Mutating a nanobody against an MPN domain-containing protein

The target is an MPN domain-containing protein from Coprobacillus cateniformis.

Target sequence, possibly a single domain: MNKLDRIKEFLINDIHLSKEAEEVVLLIGLDTQLNMTGFFEVSRGSIEESLCVPRDVFKRLLLANASAFVIAHNHPSENPEPSLEDINNARALREASEIMGIKMVDYLIAAGDNIISFKKENIF

Starting nanobody, numbered sequentially along the chain: EVQLVESGGGVVQPGGSLRLSCAASGSGFSLYTMAWYRQAPGKQRELVALIFDTGKTLSADSVKGRFTISRVNAKDTVYLQMNSLRPEDTALYYCYMIRWYDDEPLEYWGQGTLVTVSS

The predicted pose of the binder on its target:
Amino acid sequence: MNKLDRIKEFLINDIHLSKEAEEVVLLIGLDTQLNMTGFFEVSRGSIEESLCVPRDVFKRLLLANASAFVIAHNHPSENPEPSLEDINNARALREASEIMGIKMVDYLIAAGDNIISFKKENIF
Amino acid sequence: EVQLVESGGGVVQPGGSLRLSCAASGSGFSLYTMAWYRQAPGKQRELVALIFDTGKTLSADSVKGRFTISRVNAKDTVYLQMNSLRPEDTALYYCYMIRWYDDEPLEYWGQGTLVTVSS
């Protein structure tokens, strides 16, 4: 089982992200071997994903000495389909990550029993 | 090298229609997600519509009911049918194409085609 699958299991089995009643955005900082260097709740209850802006993401990643990261959030409705807003946020963060030199590995949506990977779905 | 070539832009009156086309060169078009972005002067580029390899689509709320994205894989072409055009739709429209091969993004942007909605 690869390190990304461990992250997905952690989000579902330990954090229970898919069971959150509000929209929660999590940031997982990683080192070059994809070991977790930090774990942060970036926002809660906001439907405005502009509140998960690059400044807030990258300040945490720098403090965690991260070389890579994953973003994950839930859909309380249990609908796993990404919104265009979700896609816009993921794209903006990936573009910022290329400038910052800290790799965005994936953007995940947890809904019910499903985790959607934006990378696997060719979204971002 | 893969290239995206947009066409169909122009000047149109409010309430008018345009159909944008984007032809892709290269192989594997049917495996890609295709999208249209637009950028008005002084504004951020925004996603307008997206179509997955399965044919499923997503559209921005600002264009729902007016714009329709479609694809014809046999022609390696994605379209944007734009109806009921408004002055705020004036922008440079970009075609975008992406898939992930393993951990490598294969993504391409067109040069854009200008749409001007004015009386």

Every structure and change in binding described here is a computational prediction, not an observation.

Does binding rise after the binder mutations I98->R + W100->Y, both in CDR3? Prediction: No, it falls sharply. In the starting design, I98 rests against target F124, while W100 lies against target R94, K119 and F124 and hydrogen-bonds to N122 and F124. The variant cannot be placed reliably, so we can only infer that arginine may be unwelcome near the positive target residues R91 and R94. The start remains the incumbent, the best design so far.

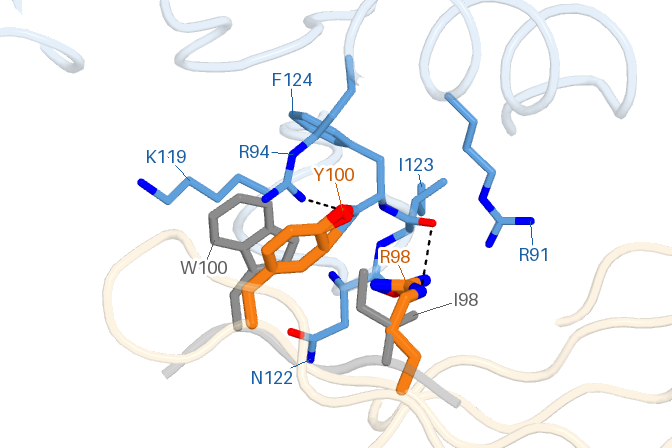
I98->R + W100->Y near target R91, R94 and F124, with old side chains gray, new ones orange and target residues blue. These views use one predicted model apiece and draw its polar contacts as dashes; the discussion ignores those that don't recur across predictions.

Does D102->A + E107->R, also in CDR3, hurt or help? Prediction: It hurts badly, and no dependable binding arrangement emerges. D102 only grazes target K119, but E107 forms salt bridges with target R91 and R94. Reversing that charge plausibly turns attraction into repulsion, despite the acidic target E98 nearby.

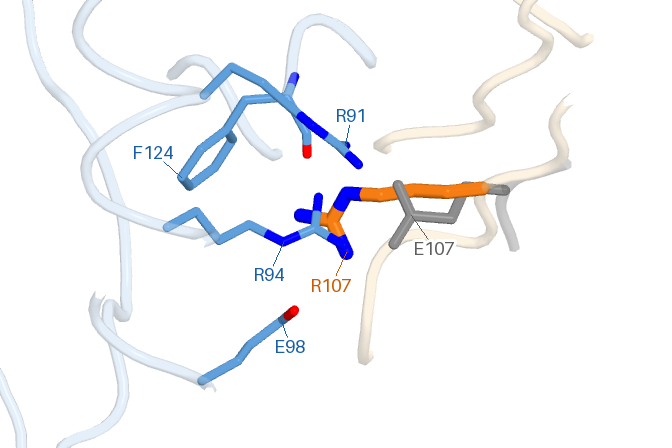
E107->R, overlaid on the earlier design's pose, beside target R91, R94 and E98.

Is L31->E + K56->R likely to strengthen binding? Prediction: Yes, and this becomes the incumbent. Position 31 in CDR1 just brushes target N122 before and after. In CDR2, R56 preserves the lysine's salt bridge to target E81, and its broad guanidinium group may suit that carboxylate better. Elsewhere, binder L50 gains contact with target I123 while I98 eases off target F124. Neither mutation can be credited alone.

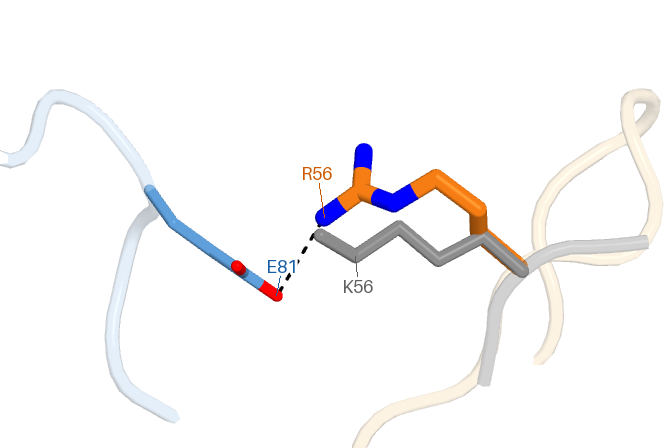
K56->R beside target E81.

Does binding rise after R56->N + S59->I in CDR2? Prediction: No, it falls. Neutral, shorter asparagine gives up the bridge to target E81, while position 59 stays at the fringe of target L84. The lost charge pair is the likelier cause, though binder L50 also leaves target I123.

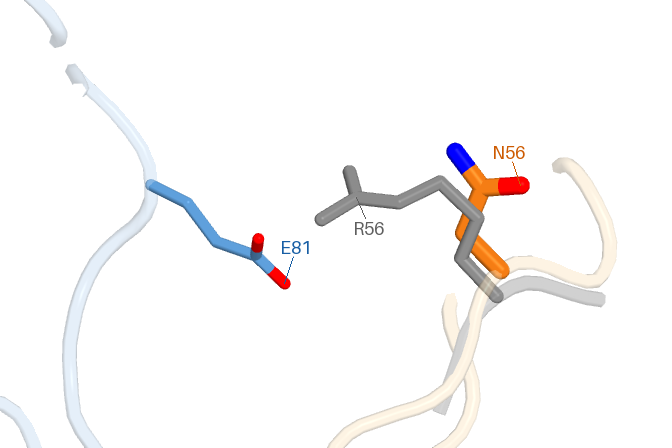
R56->N beside target E81.

Does L58->F + D102->N help or hurt? Prediction: It hurts greatly. L58 in CDR2 sits against target E81 and L84, whereas phenylalanine meets E81 and P82. Position 102 loses its faint touch on target K119, and binder L50 again leaves target I123. Leucine may simply fit the hydrophobic surface at L84 better than a rigid ring does.

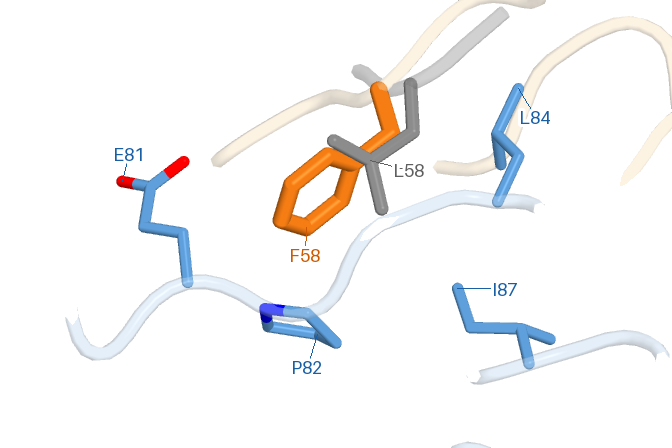
L58->F among target E81, P82, L84 and I87.

Is R56->M + L58->N likely to tighten binding? Prediction: No, it probably weakens it severely. There is no trustworthy structure to inspect, but consider what is removed: the charge that pairs with target E81 and the hydrocarbon that covers target L84. CDR2 plausibly loses two neighboring holds together.

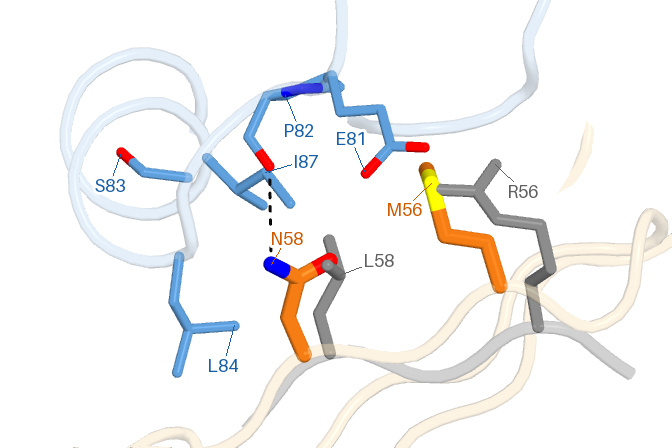
R56->M + L58->N near target E81, P82 and L84.

Does binding increase with M34->L in CDR1 + F52->Y in CDR2? Prediction: Yes, it rises, and both mutations join E31 and R56 in the new incumbent. Binder position 34 has no lasting target contact in either form, and tyrosine leans on target I123 just as phenylalanine does. The contacts do not explain this gain.

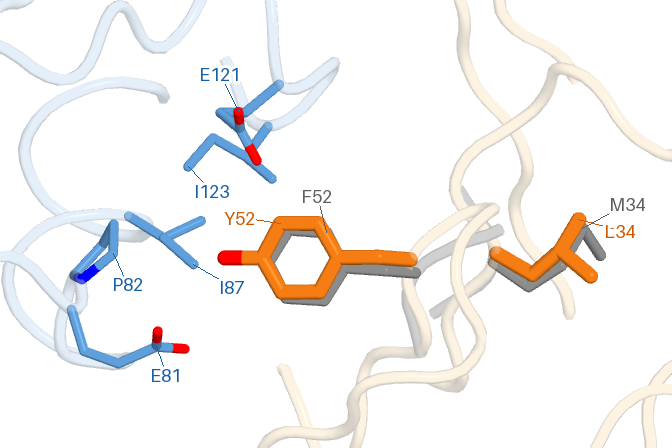
M34->L + F52->Y with target P82, I87, E121 and I123.

Does Y52->W + L58->P hurt or help? Prediction: It hurts a great deal. Tryptophan keeps target I123 and adds P82 and E121, including a hydrogen bond to the E121 backbone. However, P58 retains target L84 without E81, binder L50 comes off target I123, and W100 no longer packs against target N122. The larger ring or proline's constrained backbone may disturb the surrounding fit. New contacts at one position need not improve the whole.

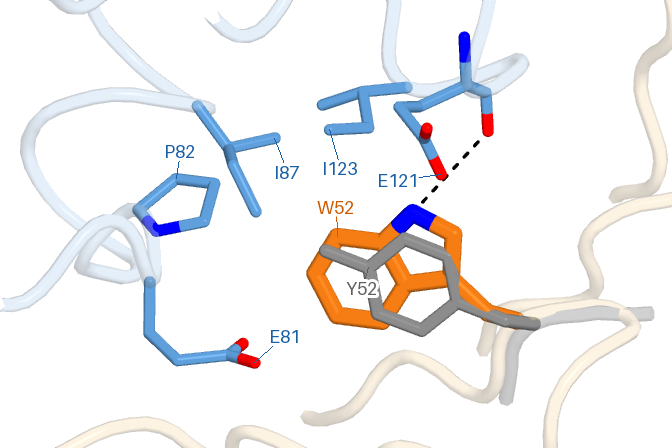
Y52->W beside target P82, E121 and I123.

Should we expect stronger binding from Y52->L + W100->Y? Prediction: No, it is probably much weaker. Leucine scarcely reaches target I123, which binder L50 also loses. Y100 keeps the hydrogen bonds to target N122 and F124 but stops packing against R94 and N122. A new salt bridge from binder E104 to target K103 does not compensate. Both side chains shrink, so this step alone cannot tell us which matters.

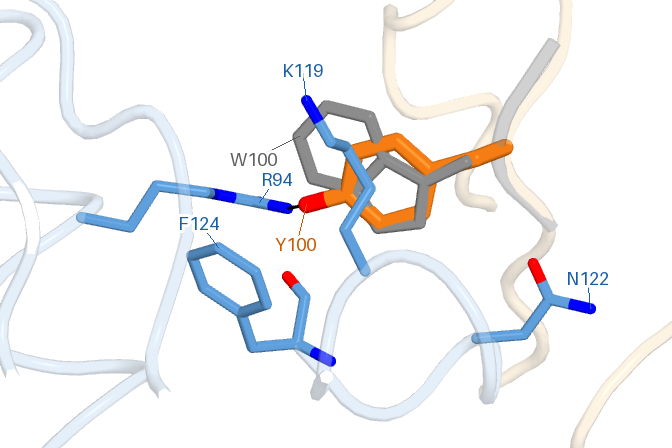
W100->Y among target R94, K119, N122 and F124.

Does binding rise after S59->M + I98->G? Prediction: No, it drops steeply. Position 59 still only skims target L84. I98 lightly touches target R91, R94, N122 and F124, while glycine stays near only N122. Binder T33 also loses its hydrogen bond to the target E121 backbone, and L50 loses target I123. Perhaps isoleucine braces the binding loops in a way that flexible glycine cannot.

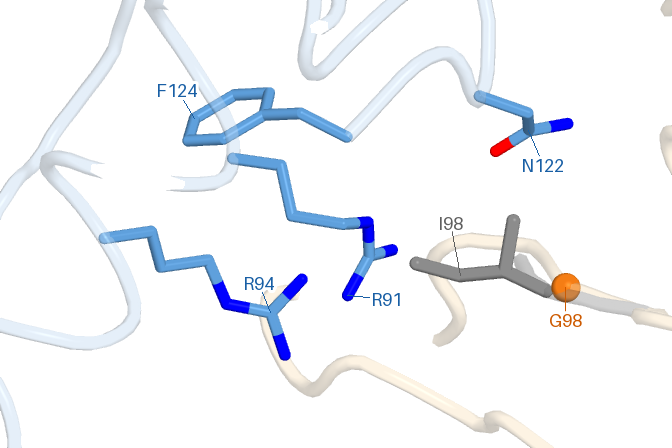
I98->G near target R91, R94, N122 and F124.

Is T33->L + Y52->S a help or a hindrance? Prediction: A major hindrance, leaving no convincing placement on the target. T33 in CDR1 hydrogen-bonds to the backbone of target E121 and N122, and leucine lacks its hydroxyl. Serine, meanwhile, has no ring to lay against target I123. Either loss could be responsible.

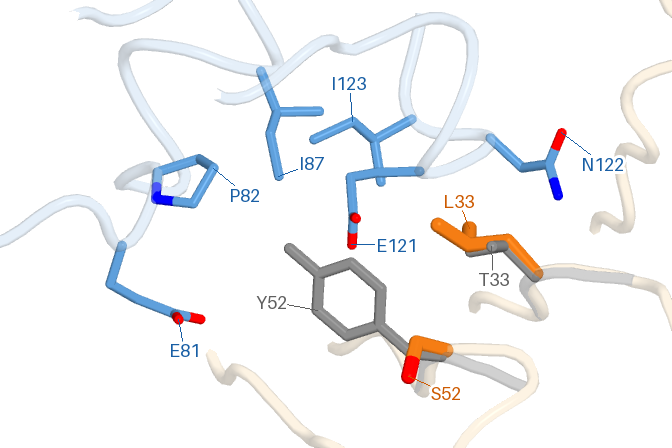
T33->L + Y52->S, overlaid on the earlier design's pose, near target E121, N122 and I123.

Is Y52->H + S59->V likely to strengthen binding? Prediction: No, it probably weakens it. Histidine contacts target E121 instead of I123, and position 59 remains marginal beside target L84. A smaller, more polar ring seems a poorer partner for the hydrophobic I123, although valine may contribute too.

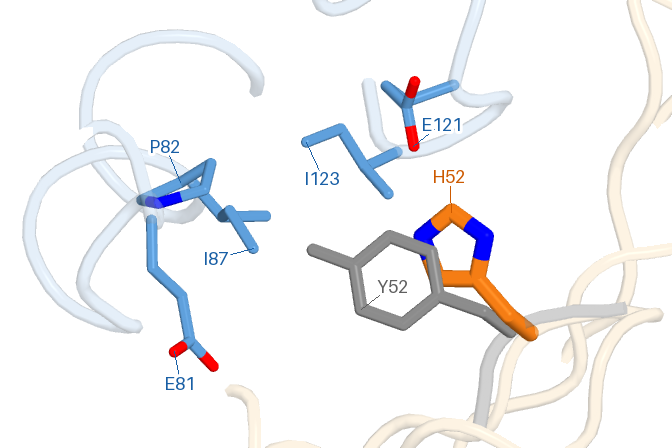
Y52->H beside target E121 and I123.

Does binding go up with Y96->S + D103->Y in CDR3? Prediction: No, it falls a long way. Y96 lies against target R91 and hydrogen-bonds to it, whereas serine holds nothing. Y103 trades the aspartate's salt bridge with target K119 for packing against target L4, L34 and V105. That packing apparently cannot repay the losses, even with binder I98 back on target F124 and E104 bridging to target K103.

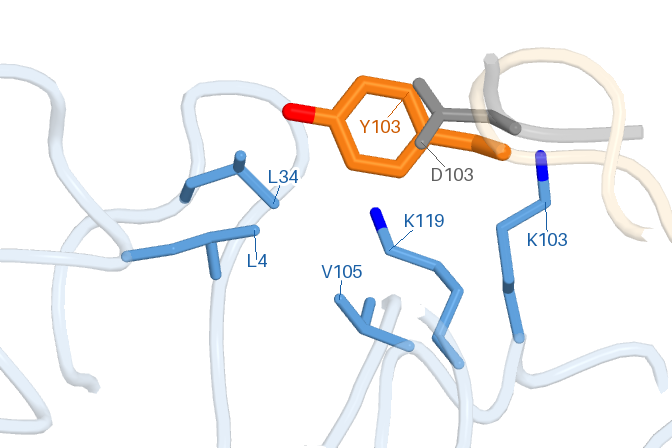
D103->Y among target L4, L34, V105 and K119.

Does Y96->R + D103->S hurt or help? Prediction: It hurts. R96 hydrogen-bonds to the target F124 backbone, and binder Y37 and W109 settle against target R91. Yet R96 also brings positive charge close to target R91 and R94, and S103 cannot form the salt bridge to target K119. The electrostatic costs may outweigh the gains.

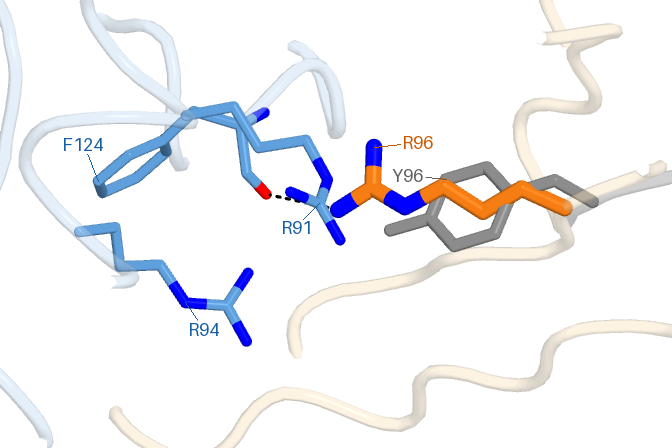
Y96->R beside target R91, R94 and F124.

Is Y96->M + W100->Y likely to strengthen binding? Prediction: No, it is probably neutral, and the incumbent stays. Methionine loses the hydrogen bond to target R91 and hardly touches it. Y100 keeps target K119 and F124 and both hydrogen bonds, while binder E104 bridges to target K103. Since these changes are tolerated together, suspicion for the earlier losses shifts toward R98, L52 and the removal of D103, though no step isolates them.

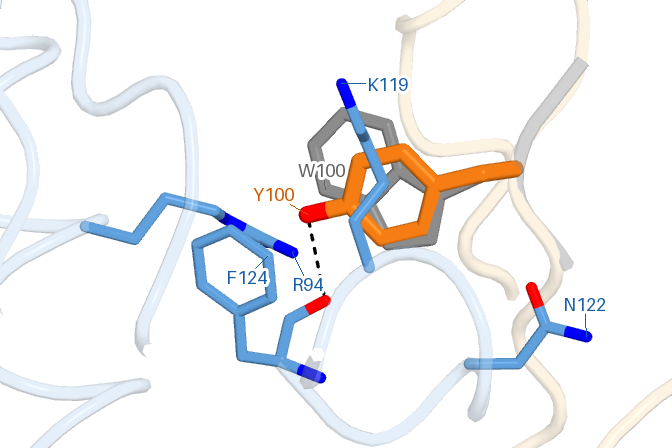
W100->Y with target R94, K119, N122 and F124.

The best design overall carries L31->E + M34->L + F52->Y + K56->R. It is predicted to bind far better than the start, with moderate confidence in the modelled interface.

Final sequence: EVQLVESGGGVVQPGGSLRLSCAASGSGFSEYTLAWYRQAPGKQRELVALIYDTGRTLSADSVKGRFTISRVNAKDTVYLQMNSLRPEDTALYYCYMIRWYDDEPLEYWGQGTLVTVSS

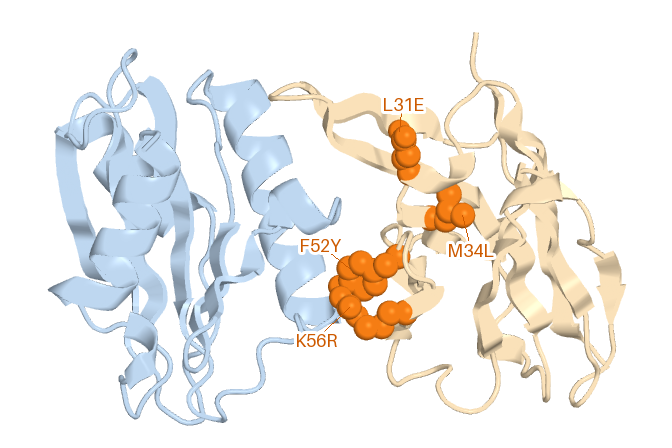
The final complex, with the target pale blue, the binder pale orange and side chains that differ from the start as orange spheres.

What, then, does this target want? The predictions favor complementary charges: binder R56 facing target E81, D103 facing target K119, and E107 facing target R91 and R94. They favor hydrophobic cover for target L84, I87 and I123, supplied by binder L47, L50 and L58 and a six-membered aromatic ring at 52, tyrosine in the best design. Along the target's final residues, E121 to F124, they favor hydrogen bonds from binder T33 and an aromatic residue at 100, with isoleucine retained at 98. Binder Y37 and Y96 hydrogen-bond to target R91, although the bond from Y96 appears dispensable in at least one combination.

With the caution that mutations come in pairs here, the predictions argue against arginine at binder 96, 98 or 107 near the target's arginines, against removing the charge at 56 or 103, and against glycine at 98. They also disfavor replacing T33 or L58, or making position 52 much smaller or larger.